# Reading an antibody interface on a DUF1311 protein

The starting design is an antibody Fv that lies across a mostly helical surface of its target, a DUF1311 domain-containing protein from Boseongicola sp.

Target sequence: MRFLLILALGFLSPFPVKADALLLEDFAVFQGVSDVSKNATGRAEIVACLQGTKTPRSCIGLLVRSCEDDAVACEAREASIWEHYGYDIYLALRRSLGGPDWIDEAHRRIGAEMVARCETASNEAVTSCQLREAAGRALDLRFALVAP

Starting design: VH: EVKLHQSGAELVNPGASVKISCKAPGYTDPVDIIEWVKQRPGHGLEWIGEILVFLGKTNYNEKFKDKATFTADTSSNTAYMQLSSLTSDDSAVYYCAKIDLRYWGQGTTVTVSS VL: DIELTQSPSSMYASLGERVTITCKASQDIKGFVNWFQQKPGKSPKTLIYHANILMDGVPSRFSGSGSGQDYSLIISSLEFEDMGIYYCLQLYKLPLTFGGGTKLELK

The predicted pose of the binder on its target:
């Protein structure tokens, strides 16, 4: 189940994959939207939400709903938090599987697909797309990590 | 800010065992991997192994697989490392660390009397 | 096991000096490198993870760079509080392995 899910997400990407996309700054355009290294409280709130729900996708936009900045800034901040959390889940998944090279390639391809989707999304704000994609990826990785 | 709190210093006899604790919030999240590291003067730092607490999975450095045993108690947010059959070579400072060794405990000094 | 070779093993530097510490891996480690500082009698403090990402609360004078087998920690302008031993650590493959350390002392 986990292998097939991870492979399906990354295998058929029509978009180029950056060879070095294991570095967080190379992960996606999302890093250029906001500096989230300073928001440990926001991450803790998202994790608490995930622990308290049977519907994890309901936690997407949690911080945006209580944010006092403009919508673009709020979405960018939360998207970056989800991206960093998702990266940590990816690292845990690597460790749980013994660090096979194919998981790194799948992760890179999924990242490239996310970037491409948000660059071509004409009917939604870029930051809304980035939030949805970063959170969705983090949740997919989390499911792959914890699934039996 | 993430804080890891380790149990206090131990003075123990050769052949005995010791159990070091490492308490931190958040052991119920899948990303919470607890790493164990040994530091001796003149021998640098050595990775002993890790426990993926949520998954109940352990990875041991081959050098320590017969020396160390990792357990965790999620209800108390505490990870444990037991060191068995202690010798003078086991005298060291032992650290726990979290999230790819980004957050470190204060260390536990184990002294094996000779 | 992946070996990490740090250079220099020790050095003296003056306040305000730019300091560069290097870490060479025995194989490509894909940016899975952390840098941490340890002061005498204290626990390690991670400064940088994944080659170039600064930990919260770490001063911006610290930076990391590199790829492949070659990585560097840079202190742009040395301060008194930066004295201590600096280590690199690879997290690419098990077992996790450490560099031998670089002792940084005030001139």
């Amino acid at each position: 189940m986990r292998f097939l899910l991870i492979l399906a997400l990354g295998f058929l990407s029509p978009f180029p994959v950056k060879a070095d996309a294991l570095l967080l700054e190379d992960f996606a355009v999302f890093q250029g939207v906001s500096d989230v290294s300073k928001n440990a409280t926001g991450r803790a709130e998202i994790v608490a939400c995930l622990q308290g729900t049977k519907t994890p996708r309901s936690c997407i936009g949690l911080l945006v709903r209580s944010c006092e900045d403009d919508a673009v800034a709020c979405e960018a901040r939360e998207a970056s938090i989800w991206e960093h959390y998702g990266y940590d889940i990816y690292l845990a998944l690597r460790r749980s599987l013994g660090g096979p090279d194919w998981i790194d390639e799948a992760h890179r391809r999924i990242g490239a697909e996310m970037v491409a989707r948000c660059e071509t999304a004409s009917n939604e704000a870029v930051t809304s797309c980035q939030l949805r994609e970063a959170a969705g990826r983090a949740l997919d990785l989390r499911f792959a990590l914890v699934a039996p | 800010e993430v804080k890891l709190h380790q149990s206090g210093a131990e003075l123990v006899n050769p052949g005995a065992s010791v159990k070091i604790s490492c308490k931190a919030p958040g052991y119920t999240d899948p990303v919470d991997i607890i790493e164990w590291v040994k530091q001796r003067p003149g021998h640098g730092l050595e990775w002993i192994g890790e426990i993926l607490v949520f998954l109940g999975k352990t990875n041991y450095n081959e050098k320590f697989k017969d020396k160390a045993t990792f357990t965790a108690d999620t209800s108390s947010n505490t990870a444990y490392m037991q060191l068995s059959s202690l010798t003078s070579d086991d005298s060291a400072v032992y650290y726990c660390a979290k999230i790819d060794l980004r957050y470190w405990g204060q260390g536990t000094t184990v002294t094996v009397s000779s | 096991d992946i070996e990490l070779t740090q250079s220099p093993s020790s050095m003296y530097a003056s306040l305000g000096e730019r300091v560069t510490i290097t870490c060479k891996a025995s194989q490509d480690i894909k940016g899975f490198v952390n840098w941490f500082q340890q002061k005498p009698g204290k626990s390690p403090k991670t400064l940088i993870y994944h080659a170039n990402i600064l930990m919260d609360g770490v001063p911006s004078r610290f930076s990391g760079s590199g790829s492949g087998q070659d990585y560097s920690l840079i202190i742009s302008s040395l301060e008194f509080e930066d004295m201590g031993i600096y280590y690199c650590l690879q997290l690419y493959k098990l077992p996790l392995t450490f560099g031998g350390g670089t002792k940084l002392e005030l001139k």

Binder residues are marked HC (heavy chain) or LC (light chain), and unmarked residues belong to the target. Numbering is sequential along each chain.

HC Glu35, HC Glu50 and HC Asp100 form salt bridges with the target's Arg95. The first heavy-chain loop reaches Tyr85, Ile89 and Leu145, while the light chain covers Leu22, Arg94 and Asp101.

Every structure and binding verdict here is computed rather than measured. Each mutant is built on the best design so far, the template, and replaces it only if predicted to bind better.

## Mutant 1

Can HC leucine 52 to glutamate, HC arginine 102 to tryptophan, LC glycine 31 to tryptophan and LC tyrosine 49 to phenylalanine be regarded as beneficial together?

Prediction: No, they are strongly detrimental.

In the template, HC Leu52 rests on Ser96 and HC Arg102 pairs with Asp88, while both LC positions only graze the target. Two bulky tryptophans may be hard to accommodate, but the mutant has no reliable modelled placement to confirm this.

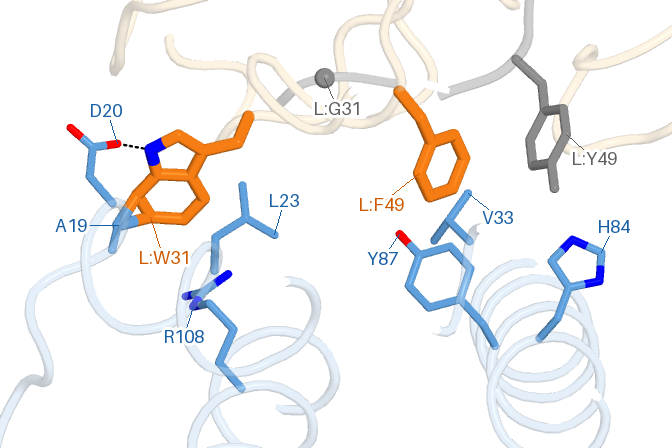
LC glycine 31 to tryptophan and LC tyrosine 49 to phenylalanine near Leu23 and His84, with old side chains gray, new ones orange and target residues blue. Each close-up shows one of several predicted models, with close polar atoms joined by dashes; the text follows the consensus of the predictions, so the two can differ.

## Mutant 2

Does the mutant with LC leucine 54 to methionine and LC leucine 96 to phenylalanine retain less affinity than the template?

Prediction: Yes, it retains less.

LC position 54 makes no lasting contact either way, and LC Phe96 lies against Arg95 as the leucine does. However, LC His50 loses its packing on Leu22 and Leu23, suggesting that the light chain sits less snugly.

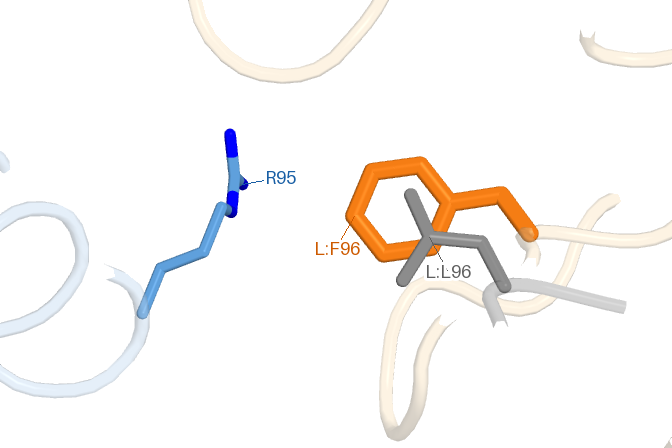
LC leucine 96 to phenylalanine beside Arg95.

## Mutant 3

With HC leucine 55 to phenylalanine and LC leucine 94 to tyrosine, would the binder hold the target more firmly?

Prediction: No, far less firmly.

The rings keep the leucines' partners, Leu145 and Arg95 respectively, but LC Phe32 and LC His50 both let go of Leu22. Larger side chains may preserve their own contacts while disturbing the fit elsewhere.

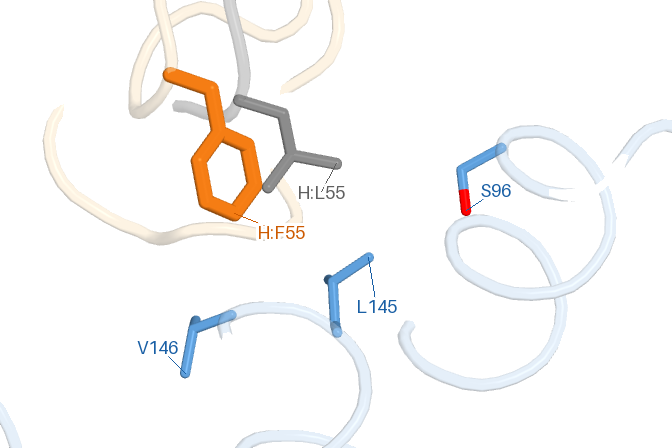
HC leucine 55 to phenylalanine near Ser96, Leu145 and Val146.

## Mutant 4

Would you call HC proline 30 to valine with LC lysine 93 to arginine a gain or a loss for binding?

Prediction: Seemingly a gain, and this becomes the template.

HC Val30 keeps the proline's contacts with Leu145 and Val146 and adds Ile89 and Arg142. LC Arg93 preserves the salt bridge to Asp101 but drops a hydrogen bond to the Gly99 backbone. Branched valine plausibly fills the largely hydrophobic patch better, although either substitution could be responsible.

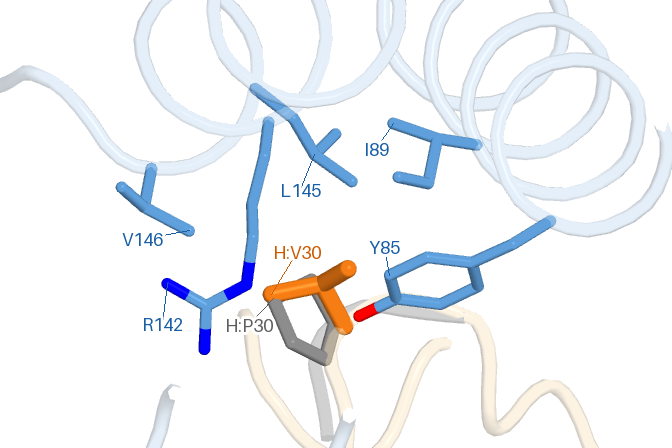
HC proline 30 to valine among Ile89, Arg142, Leu145 and Val146.

## Mutant 5

Does engagement benefit from HC phenylalanine 54 to tyrosine, HC leucine 55 to phenylalanine, HC aspartate 100 to glutamate and LC phenylalanine 32 to isoleucine?

Prediction: No, it suffers greatly.

HC Tyr54 leaves Val146, which HC Phe55 now touches. HC Glu100 loses the aspartate's salt bridge to Arg95, and LC Ile32 loses the ring's packing on Leu91 and Arg94. The binder shifts, and HC Ile33 and HC Glu50 stop packing against Arg95, so the damage appears widespread.

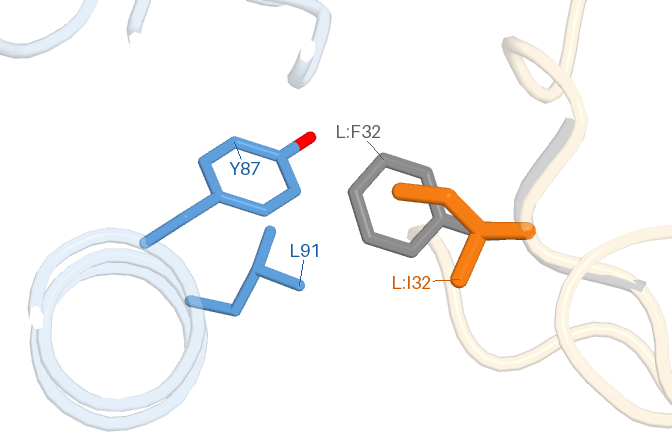
LC phenylalanine 32 to isoleucine near Tyr87 and Leu91, with the old binder laid onto the new pose.

## Mutant 6

Is less affinity retained after HC threonine 28 to serine, HC valine 31 to leucine, HC isoleucine 33 to glycine and LC leucine 94 to glutamine?

Prediction: Yes, far less.

In the template, HC Thr28 hydrogen-bonds to Gln51, HC Val31 meets Asp88 and Ile89, and HC Ile33 and LC Leu94 lean on Arg95. Stripping hydrophobic support from that arginine could be costly, but the mutant's placement is too uncertain to read its contacts.

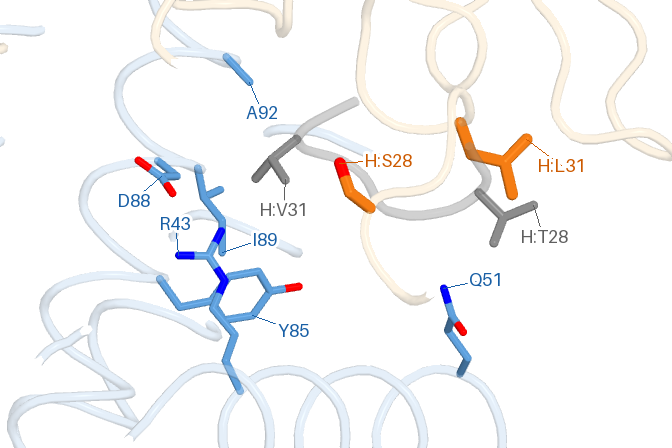
HC valine 31 to leucine and HC threonine 28 to serine near Gln51, Asp88 and Ile89, with the mutant laid onto the template's pose.

## Mutant 7

Given HC glutamate 50 to methionine and HC phenylalanine 54 to methionine, would the binder grip more firmly?

Prediction: Yes, more firmly, and both substitutions carry forward.

HC Met50 gives up a salt bridge but still lies along Arg95, as a flexible, nonpolar side chain can. HC Met54 leaves Val146. The binder shifts, bringing HC Leu55 onto Leu145 and Val146 and letting HC Lys57 hydrogen-bond to the Leu145 backbone. This seating apparently outweighs the lost contacts, including HC Leu52 with Ser96 and the salt bridge from HC Arg102 to Asp88.

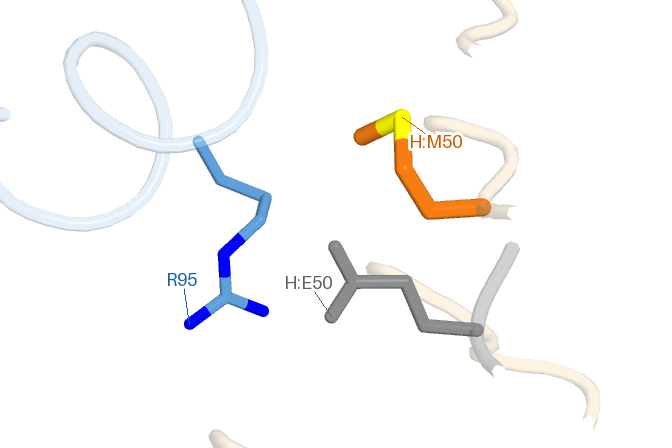
HC glutamate 50 to methionine beside Arg95.

## Mutant 8

In your view, is HC aspartate 29 to glycine with HC valine 31 to leucine a gain or a loss?

Prediction: Seemingly a large loss.

HC Asp29 packs against Val47 and Tyr85 and hydrogen-bonds to the latter. Glycine does neither, and the neighboring HC Thr28 loses its backbone bond to Gln51. HC Leu31 adds contacts with Tyr85 and Asp88, which apparently cannot make up for a loosened loop.

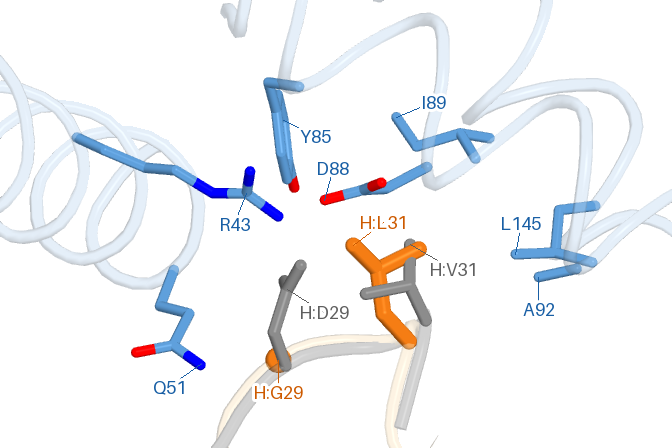
HC valine 31 to leucine and HC aspartate 29 to glycine near Gln51, Tyr85 and Ile89.

## Mutant 9

Can HC threonine 28 to valine with LC glycine 31 to asparagine be considered beneficial?

Prediction: No, the pair is inconsequential, and the template stands.

HC Val28 keeps the hydrogen bond to Gln51, which comes from the binder's backbone and so needs no side-chain hydroxyl. LC Asn31, like the glycine, finds no steady partner. Extra light-chain packing on Leu22 and Leu91 brings no evident benefit.

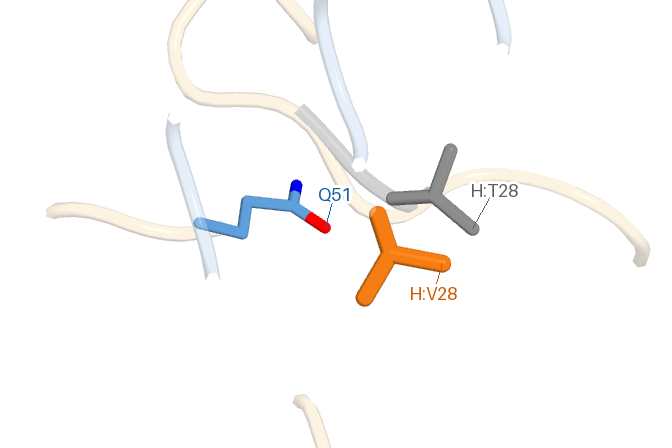
HC threonine 28 to valine beside Gln51.

## Mutant 10

Does the mutant with HC aspartate 29 to lysine and LC histidine 50 to glutamine retain less affinity?

Prediction: Yes, it retains far less.

HC Lys29 abandons Val47 and Tyr85 and merely brushes Gln51. LC position 50 makes only glancing contact before and after, so the long, oppositely charged lysine is the likelier cause.

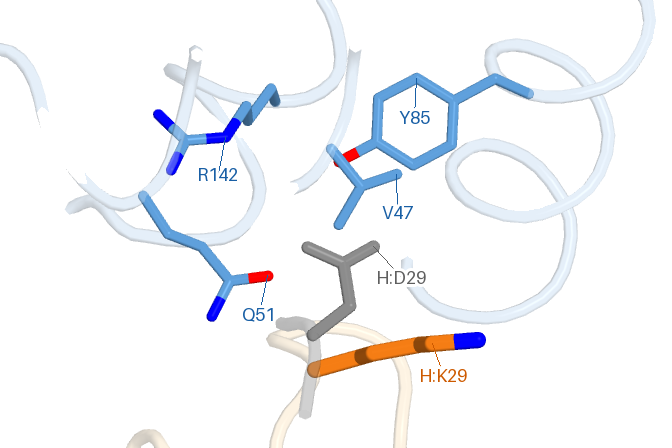
HC aspartate 29 to lysine near Val47, Gln51, Tyr85 and Arg142.

## Mutant 11

With HC tyrosine 27 to leucine, HC aspartate 100 to glutamate, LC leucine 91 to aspartate and LC tyrosine 92 to leucine, would the binder hold on more firmly?

Prediction: Yes, more firmly, making this the template.

LC Asp91 forms a salt bridge with Arg95, which the leucine hardly touches, while HC Glu100 trades its position's bridge for packing on the target's Leu91. LC Leu92 replaces packing on Arg94 with a backbone hydrogen bond, and HC position 27 stays out of contact.

Elsewhere, LC Lys30 pairs with Asp101 and LC Leu94 bonds backbone to backbone with Gly98. HC Glu100 also appears in mutant 5, and the replacement partner for Arg95 may be why it is tolerated here.

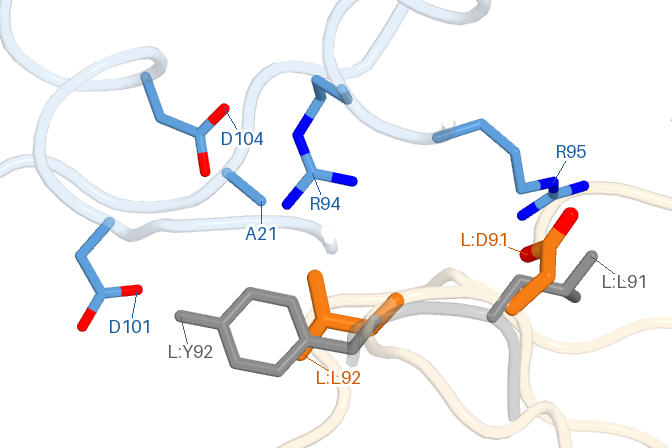
LC tyrosine 92 to leucine and LC leucine 91 to aspartate near Arg94, Arg95 and Asp101.

## Mutant 12

Would you judge HC valine 31 to isoleucine, HC leucine 52 to serine, LC aspartate 91 to glutamine and LC leucine 92 to glutamate a net gain or loss?

Prediction: Seemingly a heavy loss.

HC Ile31 adds Asp88 and Ala92 to its contacts, LC Glu92 gains a salt bridge to Arg94, and HC Ser52 gives up only faint contacts. However, LC Gln91 offers Arg95 just a neutral hydrogen bond, and the recently gained links to Asp101 and Gly98 vanish. A charge pair at Arg94 may be no substitute for these.

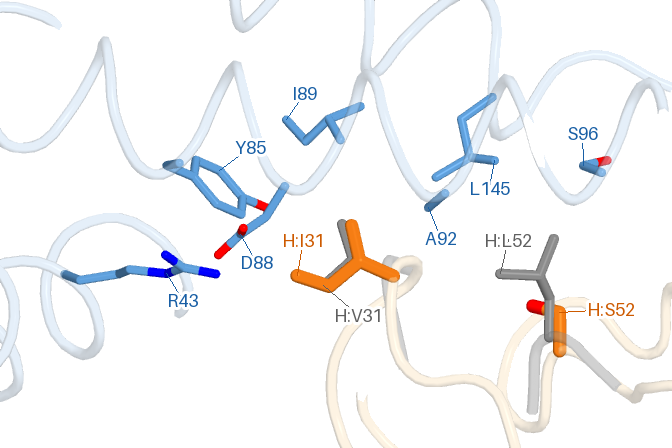
HC valine 31 to isoleucine and HC leucine 52 to serine near Asp88, Ile89, Ala92 and Ser96.

## Mutant 13

Is HC aspartate 29 to leucine with LC lysine 30 to glutamine beneficial for engaging the target?

Prediction: No, it is highly detrimental.

Leucine's side chain cannot hydrogen-bond to Tyr85, and glutamine cannot reproduce the lysine's salt bridge to Asp101. Both chains may lose an anchor, though no trustworthy arrangement of the complex emerges.

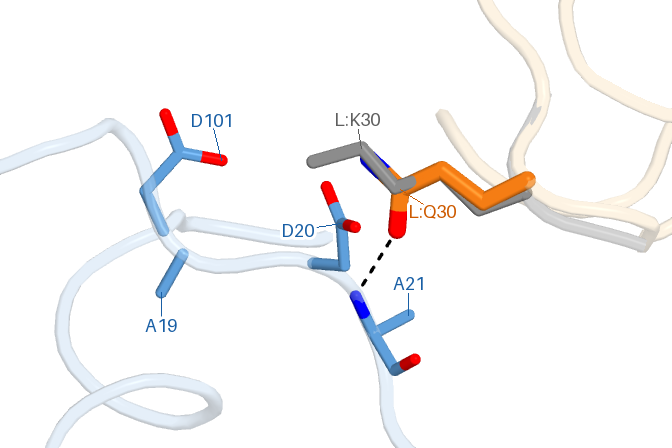
LC lysine 30 to glutamine near Asp20, Ala21 and Asp101.

## Mutant 14

Does reverting HC valine 30 to proline and LC aspartate 91 to leucine leave less affinity?

Prediction: Yes, it leaves less.

HC Pro30 keeps Val146 but loses Leu145. LC Leu91 holds Arg95 only through a backbone hydrogen bond, and the Gly98 link disappears. HC Glu100 picks up a salt bridge to Arg95, perhaps cushioning the loss.

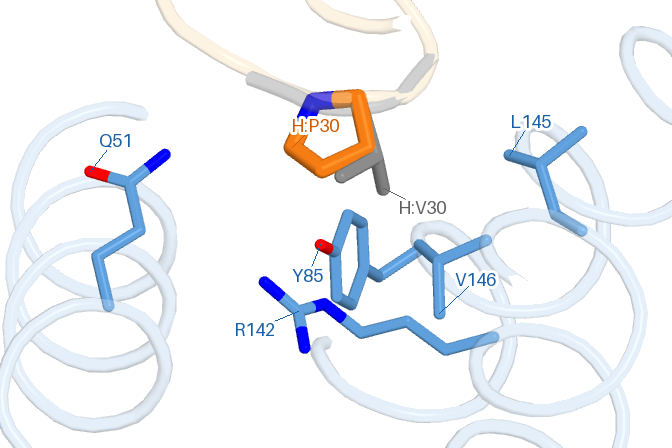
HC valine 30 to proline near Arg142, Leu145 and Val146.

## Mutant 15

Would HC aspartate 29 to asparagine and HC asparagine 59 to proline give a firmer hold?

Prediction: No, a much weaker one.

HC Asn29 preserves the contacts with Val47 and Tyr85, whereas HC Pro59 loses hydrogen bonds to the backbone of Arg95 and Ser96. That points toward the rigid, nonpolar proline, but the missing charge at HC position 29 may also matter.

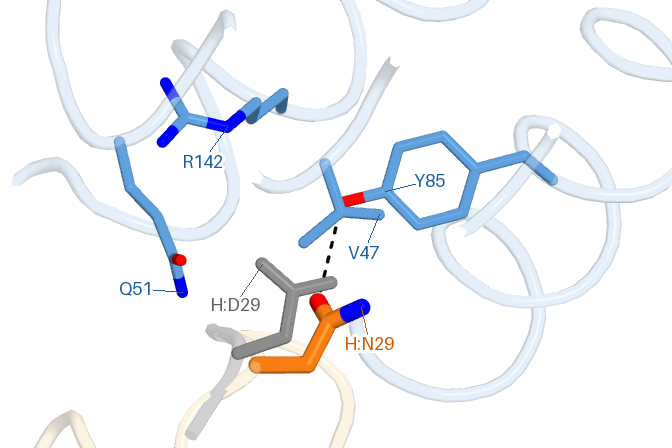
HC aspartate 29 to asparagine near Val47, Tyr85 and Arg142.

## Mutant 16

Do HC leucine 52 to glutamate, HC lysine 57 to threonine, LC leucine 92 to methionine and LC leucine 94 to lysine amount to a gain or a loss?

Prediction: Seemingly a large loss.

Both LC positions keep their contacts with Arg94 and Gly98. The shorter HC Thr57 loses hydrogen bonds to the backbone of Leu145 and Ala147, and HC Glu52 introduces a charge with no target partner. Either could outweigh a new salt bridge between HC Asp29 and Arg142.

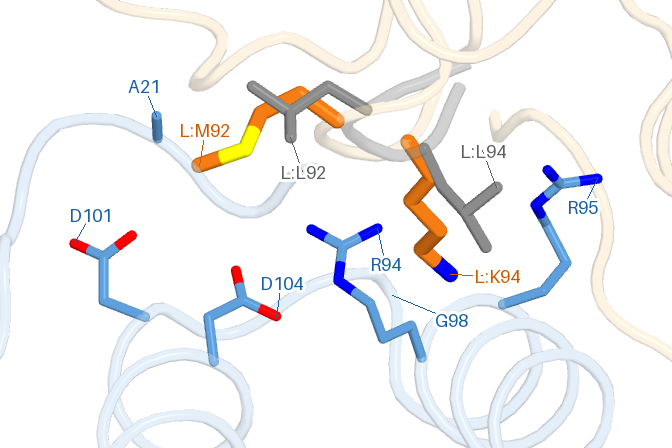
LC leucine 92 to methionine and LC leucine 94 to lysine near Arg94, Arg95 and Gly98.

## What this target wants

The best design is mutant 11, which includes the substitutions of mutants 4 and 7. It is predicted to bind far better than the start, with a confidently modelled interface.

Final design: VH: EVKLHQSGAELVNPGASVKISCKAPGLTDVVDIIEWVKQRPGHGLEWIGMILVMLGKTNYNEKFKDKATFTADTSSNTAYMQLSSLTSDDSAVYYCAKIELRYWGQGTTVTVSS VL: DIELTQSPSSMYASLGERVTITCKASQDIKGFVNWFQQKPGKSPKTLIYHANILMDGVPSRFSGSGSGQDYSLIISSLEFEDMGIYYCLQDLRLPLTFGGGTKLELK

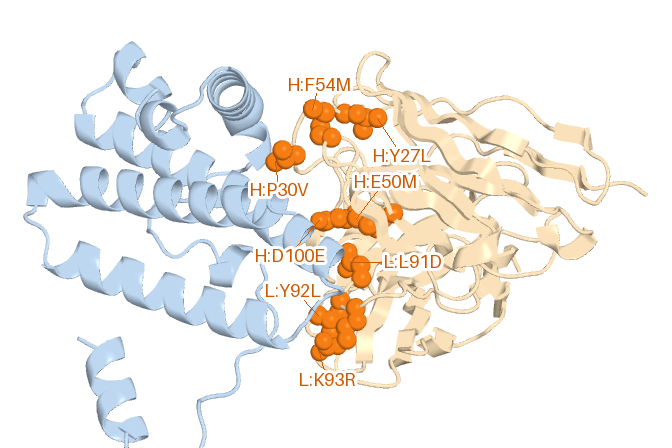
The whole final complex, with the target pale blue, the binder pale orange and side chains that differ from the start as orange spheres.

The predictions favor surrounding Arg95 with both acids and nonpolar side chains. HC Glu35 and LC Asp91 supply charge, HC Ile33, HC Met50 and LC Leu96 supply packing, and HC Asn59 holds its backbone.

Around that center, they favor a short acid, HC Asp29, against Tyr85, and aliphatic residues, HC Val30, HC Val31 and HC Leu55, on the patch formed by Ile89, Leu145 and Val146. Long basic side chains suit the edges, with HC Lys57 reaching the backbone of Leu145 and Ala147, and LC Lys30 and LC Arg93 pairing with Asp101.

They disfavor mutants that replace HC Asp29, enlarge HC Val31, make HC Leu52 polar, neutralize LC Asp91, or put aromatic rings at HC position 55 or LC positions 94 and 96. Because no substitution is tried alone, each preference remains an inference from combinations.